# Designing a helical minibinder for an AraC effector-binding domain

The target is an AraC effector-binding domain-containing protein from Paenibacillaceae, possibly one domain of it: MVEVRIEKKTAFKIVGRKTWVGQDNESFGQFWEECKNEGLLDVFESIRKNSPDTVTKSNAIGVSCVENDPSKRDFYFYVATECDCCPEGFDLEEYTVPASEWAIFQNYGEIPNALIEAELYAFKEWLPNSPYIHANVPEIEAYPPSKKSEKGFSCEFWLPIKEKK

The starting design is a four-helix minibinder of 76 residues: SSREAFELAYGEPGAAQMLLKTLRRAVALKGAALDPDFADEMMDRIERMVENRARSLENVRELFAEYEERVAELEQ

Here is the predicted structure of the unmutated complex.
């Protein structure tokens, strides 16, 4: 069952790899394969060991840069981790996630379906019946630690919100 | 683990999943503003596709093309 909480967060920085998501998404698999081959998630784990405090409580996050027009098809997507700047010896992209109020949709279960369910609930049911609109800030997909007593994985969809008017 | 969940989210079939997320957002924000009944129909089809685990890249592309054709008609 999808649970919702609303939290204000300050701006924070990420480092990672980005790809242009557009009409031809066949290249996304190639992008992810390249990220794996360069050991990107190992780099993220090293960064987290040296800087364990994070806004998202996640080793890696997905960031959809839809701030200009969230209804458009094309946007940059980051595979990233929180960090103030690219560590020496790496060639990673830097990006600043703006301060925002967030509606955070938490789910547990089989990935990717649990994440998709949270996103569907956010856009189909929650947002239209709320006093909020999309804040034109990137969207975040986060993966905080799972509880030991539960099967499946913890995941969160972070919807940037602002009040209507 | 956080790493394991991330790998599952963006692995196979990541291209279809990413395109479906794009379509869902477009339907919910732009589609609904143009034609709420059509947007409701599209969201129901997306939901059933997810529930049935029927989200191949070809299937999502076909659904997205249907959405874009309808939007083009409504914007004329």
């Amino acid at each position: 069952m999808v649970e919702v909480r609303i939290e204000k967060k300050t701006a924070f920085k990420i480092v990672g790899r980005k790809t242009w998501v557009g009409q031809d998404n066949e290249s996304f698999g190639q992008f992810w394969e390249e990220c794996k081959n360069e050991g990107l998630l190992d780099v993220f784990e090293s960064i987290r060991k040296n800087s364990p405090d994070t806004v998202t409580k996640s080793n890696a996050i997905g960031v959809s840069c839809v701030e200009n027009d969230p209804s458009k098809r094309d946007f940059y997507f980051y595979v990233a981790t929180e960090c103030d700047c690219c560590p020496e010896g790496f060639d990673l992209e830097e990006y600043t996630v703006p301060a925002s109020e967030w509606a955070i949709f938490q789910n547990y279960g089989e990935i990717p379906n649990a994440l998709i369910e949270a996103e569907l609930y956010a856009f189909k049911e929650w947002l239209p019946n709320s006093p909020y609109i999309h804040a034109n800030v990137p969207e975040i997909e986060a993966y905080p630690p799972s509880k030991k007593s539960e099967k499946g994985f913890s995941c969160e969809f972070w919807l940037p919100i602002k009040e209507k008017k | 683990s956080s790493r394991e969940a991330f790998e599952l989210a963006y692995g196979e079939p990541g291209a279809a999943q990413m395109l479906l997320k794009t379509l869902r957002r477009a339907v919910a924000l732009k589609g609904a503003a143009l034609d709420p009944d059509f947007a409701d129909e599209m969201m129901d089809r997306i939901e059933r596709m997810v529930e049935n685990r029927a989200r191949s890249l070809e299937n999502v592309r076909e659904l997205f093309a249907e959405y874009e054709e309808r939007v083009a008609e409504l914007e004329q």

Binder helix 1 lies against an aromatic region of the target that includes Trp32 and Tyr143. Helix 2 runs past the target's Phe28, Phe75 and Phe77 and, with helix 3, meets a target helix bearing Ile116, Glu119, Leu120, Phe123 and Lys124. Helix 4 reaches the target loops around Glu26 and Arg73.

All structures and binding effects here come from computation, not from laboratory measurement. Each step mutates the current lead, initially the starting design, and is judged against it.

## Helices 2 and 4 and the target's loops

Step 1 puts glycine in place of Met18, a helix 2 residue that rests against the target's Val21, Phe28 and Phe77. For this binder, the mutation is predicted to hinder binding severely. Gly18 only grazes Val21. Removing the side chain probably leaves a hydrophobic pocket empty, and glycine may also loosen the helix.

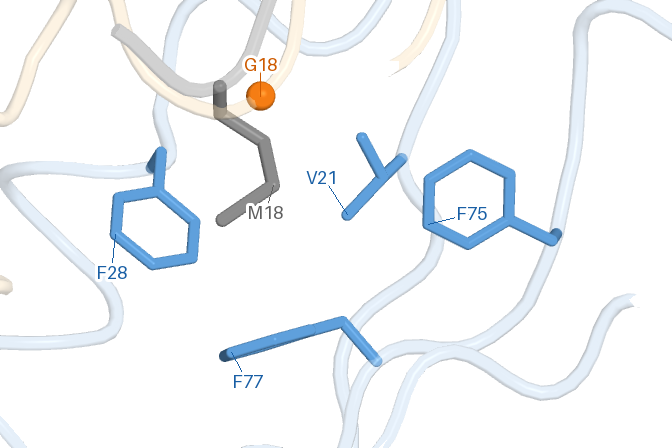
Glycine in place of Met18 near target Val21, Phe28, Phe75 and Phe77, with the old side chain gray, the new residue orange and target residues blue. In every panel, a dashed line is a polar contact in that particular model; the text counts only contacts that most of the models share.

Step 2 tries leucine in place of Glu68, which forms a salt bridge from helix 4 to the target's Arg73. Relative to the current lead, this seems in the model to strongly disfavor complex formation. Leu68 hardly reaches the target's Gln23 and Arg73, so the likely cost is a charge pair lost with little packing in return.

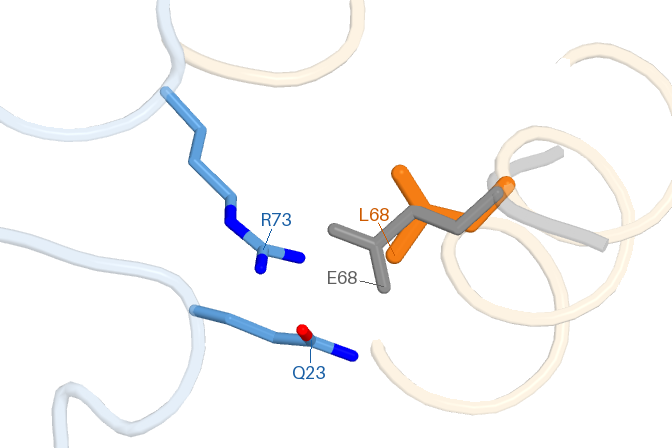
Leucine in place of Glu68, with target Gln23 and Arg73.

Step 3 places glycine at Ala26, a helix 2 position that just brushes the target's Ser71. Carrying Gly26, the binder is expected to attach more firmly, and this design becomes the current lead. The contact with Ser71 stays marginal, while binder Arg61 loses its salt bridge to target Asp24. These contacts do not explain the gain.

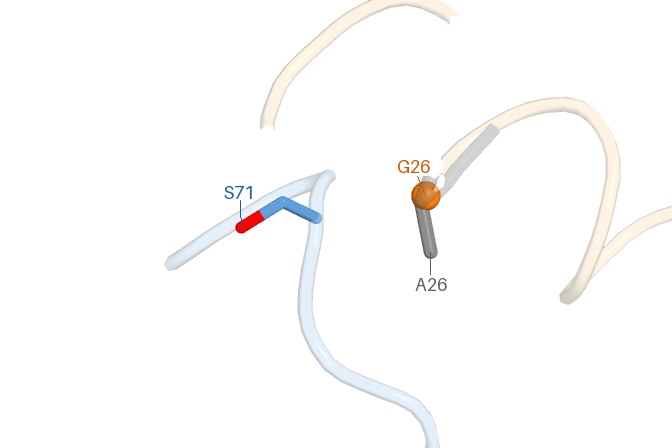
Glycine in place of Ala26, beside target Ser71.

## The target surface from Glu110 to Lys124

Step 4 combines lysine in place of Arg24 with glutamate in place of Met43. Arg24, on helix 2, lies against the target's Glu119, Leu120 and Phe123 and pairs with the Glu119 charge. Met43, on helix 3, touches the target's Phe123 and Lys124. The pair makes for a much worse binder in the prediction. Lys24 keeps the salt bridge, but both new residues lose Phe123. Poorer coverage of that ring may be responsible, though neither mutation can be blamed individually.

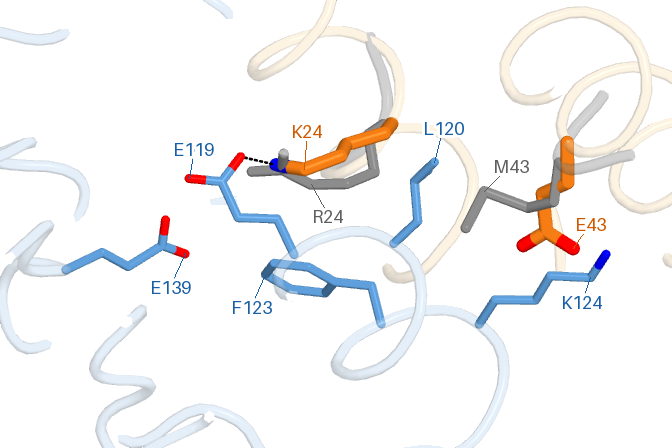
Lysine in place of Arg24 and glutamate in place of Met43, with target Glu119, Leu120, Phe123 and Lys124.

Step 5 has alanine in place of Arg53, which extends from the loop after helix 3 to form a salt bridge with the target's Glu110. For the Ala53 variant, the computed affinity declines sharply. Alanine makes no lasting contact with the target, which suggests that the long, positive side chain helps secure this edge of the interface.

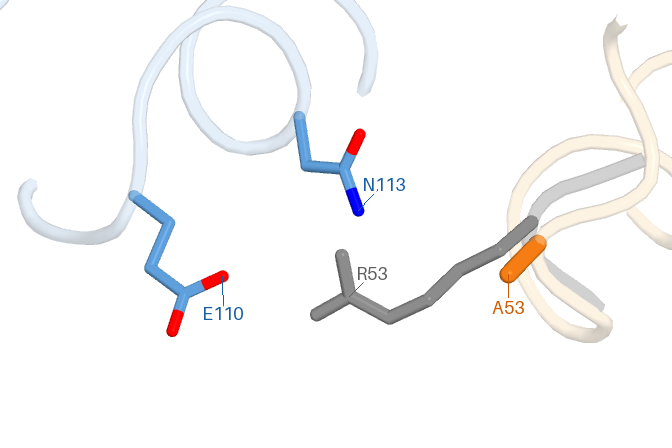
Alanine in place of Arg53, with target Glu110 and Asn113.

Step 6 puts methionine in place of Arg24, the residue that bridges to target Glu119 and lies against Leu120 and Phe123. For this binder, methionine is predicted to help binding greatly, and it is carried forward. Met24 touches all the same target residues without the salt bridge. Elsewhere, binder Gln17 and Lys21 gain hydrogen bonds to target Glu141 and Ser64, respectively, while Lys21 and Asp44 each lose a salt bridge. A plausible reading is that this partly greasy surface suits a nonpolar side chain better than a charge that must shed its water.

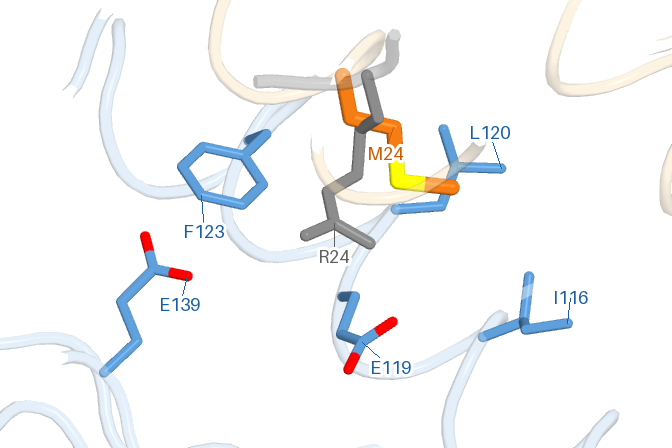
Methionine in place of Arg24, with target Glu119, Leu120 and Phe123.

## The rim and the target's Ile116 helix

Step 7 tests valine in place of Arg61. This helix 4 arginine hydrogen bonds to the backbone of target Asp24 and forms a salt bridge with Glu26. Relative to the current lead, valine seems to leave modelled complex formation essentially unaffected, and it is not kept. Val61 leans on target Asn25 instead. The arginine's polar contacts may be worth little because water competes for them.

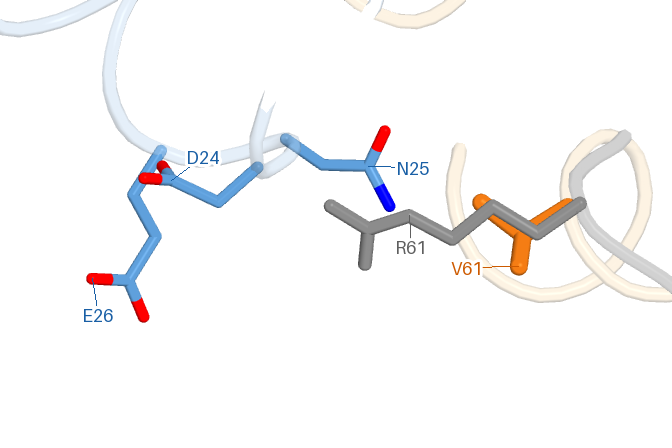
Valine in place of Arg61, with target Asp24, Asn25 and Glu26.

Step 8 pairs tyrosine in place of Lys30 with asparagine in place of Arg55. Lys30, on helix 2, scarcely meets the target's Ser71, while Arg55, in the loop, rests on its Ile116. Carrying both mutations, the binder is expected to attach with about equal firmness, so the lead stands. Tyr30 remains peripheral, and Asn55 only skims target Asn113 and Ile116. Neither old side chain appears essential, although opposing effects could be cancelling.

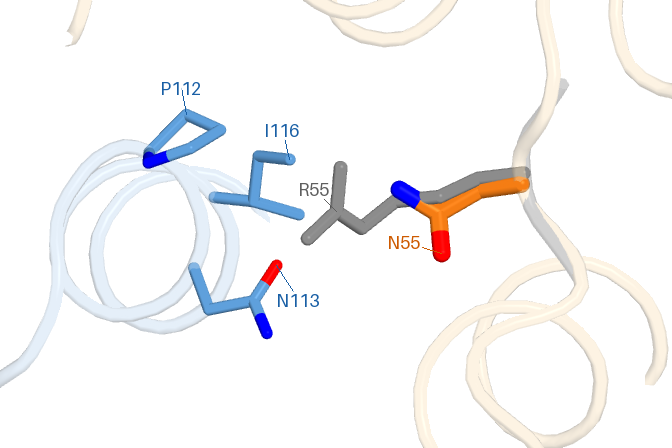
Asparagine in place of Arg55, with target Pro112, Asn113 and Ile116.

Step 9 introduces isoleucine in place of Met24, which covers the target's Glu119, Leu120 and Phe123. Against the target, this makes for a practically unchanged binder in the prediction, and methionine stays. Ile24 gives up Glu119 but holds Leu120 and Phe123, supporting the idea that nonpolar packing matters here more than exact shape.

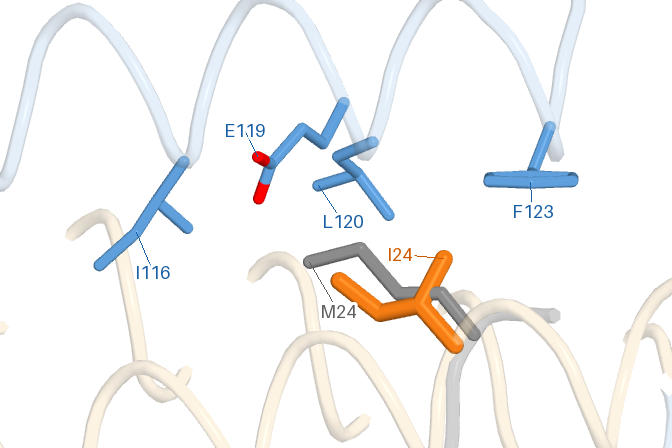
Isoleucine in place of Met24, with target Glu119, Leu120 and Phe123.

Step 10 brings together leucine in place of Glu47 and tyrosine in place of Arg55. Glu47, on helix 3, touches the target's Leu120 and forms a salt bridge with its Lys124; Arg55 lies on its Ile116. For this variant, the predicted affinity improves, and both mutations join the current lead. Leu47 packs against Leu120 and Lys124 without the charge pair. Tyr55 keeps Ile116 and adds a hydrogen bond to target Asn113. Tyrosine's ring and hydroxyl seem well matched to this mixed surface, but the gain belongs to the pair.

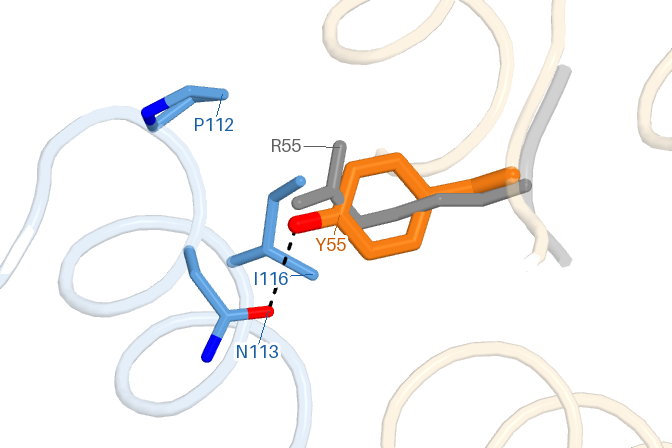
Tyrosine in place of Arg55, with target Pro112, Asn113 and Ile116.

Step 11 puts glutamine in place of Arg61, which engages the target's Asp24 and Glu26. For this binder, the mutation is computed to be roughly binding-neutral, and arginine remains. Gln61 makes only a glancing contact with target Asn25. Taken with the valine result, this suggests that the arginine's contacts are dispensable.

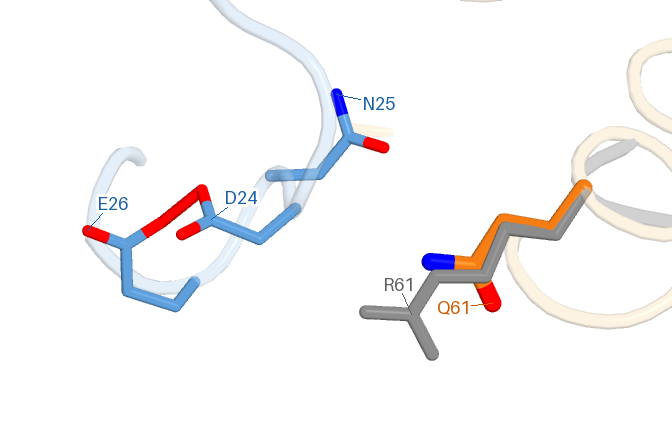
Glutamine in place of Arg61, with target Asp24, Asn25 and Glu26.

## Packing along helices 2 and 3

Step 12 uses asparagine in place of Gln17 and isoleucine in place of Met43. Gln17, on helix 2, contacts the target's Pro112 and Ile116, and Met43 contacts its Phe123 and Lys124. Relative to the current lead, the pair seems to strongly disfavor complex formation in the model. Asn17 retains its neighbors, whereas Ile43 trades Phe123 for Leu120. Binder Phe6 and Tyr10 also lose some packing. As in step 4, position 43 leaves Phe123, which may matter, but asparagine's weaker preference for helices could also contribute.

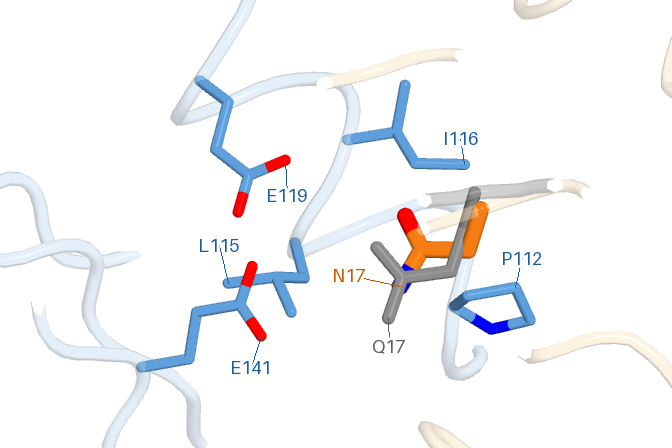
Asparagine in place of Gln17, with target Pro112, Ile116, Glu119 and Glu141.

Step 13 tries isoleucine in place of Met18, which now sits against the target's Phe75 and Phe77. Carrying Ile18, the binder is expected to attach about as firmly as before, and the lead is retained. Isoleucine touches both rings and target Phe28 as well. Set beside glycine in step 1, this implies that the pocket needs hydrophobic bulk but accepts more than one shape.

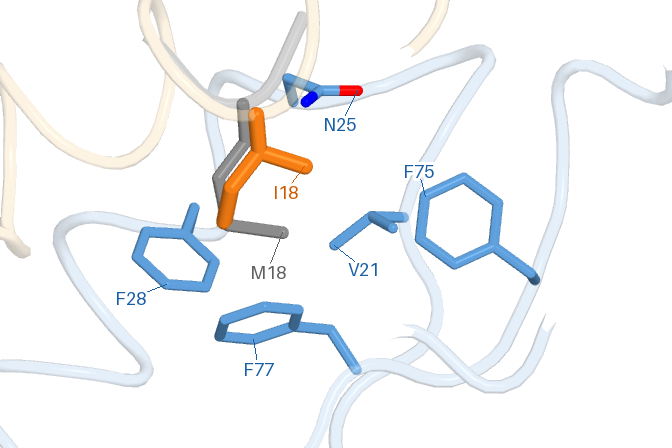
Isoleucine in place of Met18, with target Phe28, Phe75 and Phe77.

Step 14 combines glutamate in place of Leu47 with glutamine in place of Asn59. Leu47 lies against the target's Leu120 and Lys124, while binder Asn59, on helix 4, has no persistent target contact. The pair makes for much the same binder by prediction and is not adopted. Glu47 restores the Lys124 salt bridge, and Gln59 stays clear of the target. This points to Tyr55 as the likelier source of the gain in step 10, though the accompanying mutation leaves some doubt.

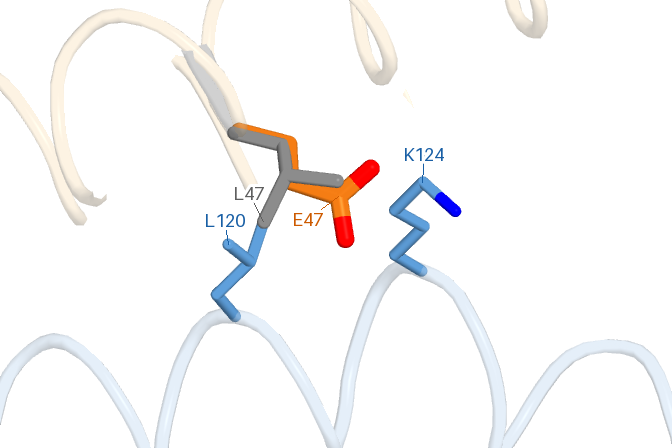
Glutamate in place of Leu47, with target Leu120 and Lys124.

## The outer contacts of helices 2 and 1

Step 15 places valine at Leu29, a helix 2 residue touching the target's Pro70 and His134. For the Val29 variant, the modelled affinity holds about steady, so leucine stays. Valine keeps those contacts and adds target Ser71. A smaller nonpolar group apparently serves equally well here.

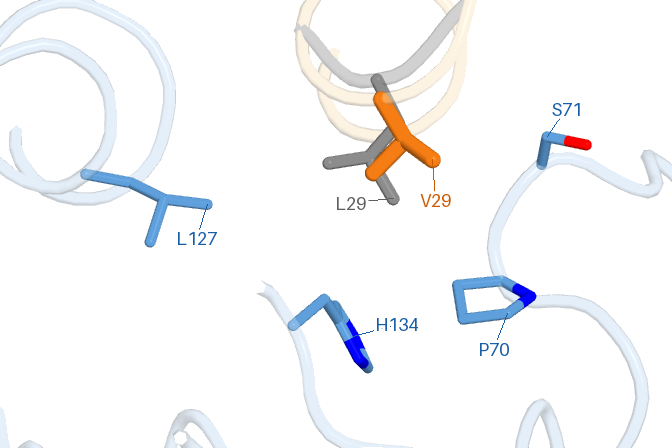
Valine in place of Leu29, with target Pro70, Ser71 and His134.

Step 16 has leucine in place of Arg3. This helix 1 residue forms salt bridges with the target's Asp42 and Glu45 and lies against its Leu41 and Asn59. For this binder, leucine is predicted to be about binding-neutral, and it is not carried forward. Leu3 packs against target Leu41, Glu45, Asn59 and Ala60, while binder Ser2 loses its hydrogen bonds to the target backbone. The added packing may offset the lost polar contacts.

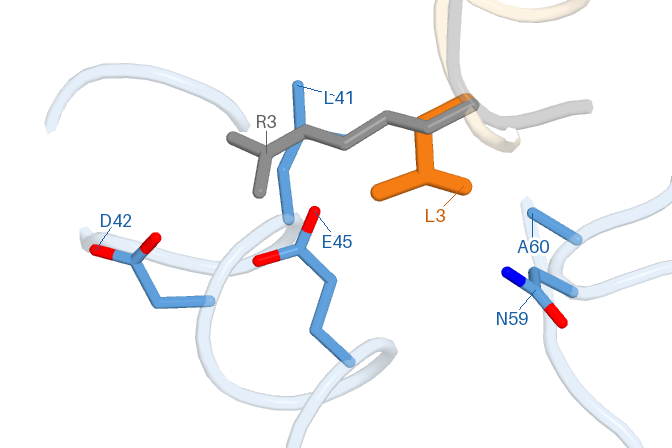
Leucine in place of Arg3, with target Leu41, Asp42, Glu45, Asn59 and Ala60.

## What the target wants from a binder

The best design is the one from step 10, carrying Met24, Gly26, Leu47 and Tyr55. It is predicted to bind far better than the starting design, with a confidently modelled interface.

Its sequence is: SSREAFELAYGEPGAAQMLLKTLMRGVALKGAALDPDFADEMMDRILRMVENRAYSLENVRELFAEYEERVAELEQ

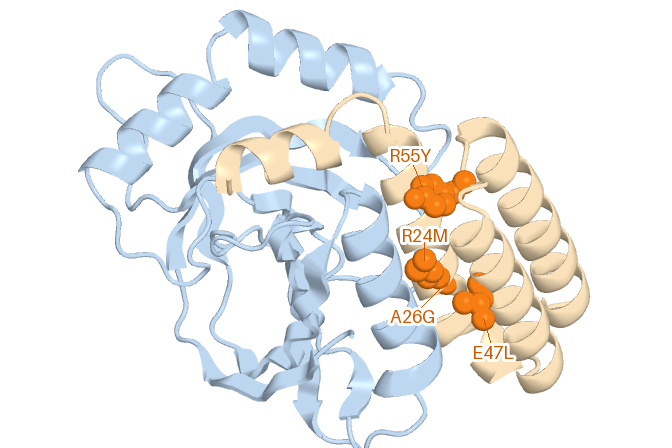
The whole final complex, with the target pale blue, the binder pale orange and the side chains that differ from the start shown as orange spheres.

The predictions favor hydrophobic bulk at binder position 18, against the target's phenylalanines, and at position 24, over its Leu120 and Phe123. Methionine or isoleucine serves at either. They also favor Gly26, for unclear reasons, and probably Tyr55 beside target Asn113 and Ile116. Binder Phe6 and Tyr10 pack extensively around target Trp32 and Tyr143, and Lys21 and Arg25 pair with target glutamates, but none of these was mutated.

Salt bridges differ in their predicted value. Binder Arg53 and Glu68, paired with target Glu110 and Arg73, appear worth keeping, whereas the charges at binder positions 3, 47 and 61 look replaceable. The predictions argue against emptying the pocket at position 18, returning a positive charge to position 24, or making 53 and 68 nonpolar. More tentatively, since both were changed only in pairs, they favor keeping Gln17 and leaving Met43 against the target's Phe123.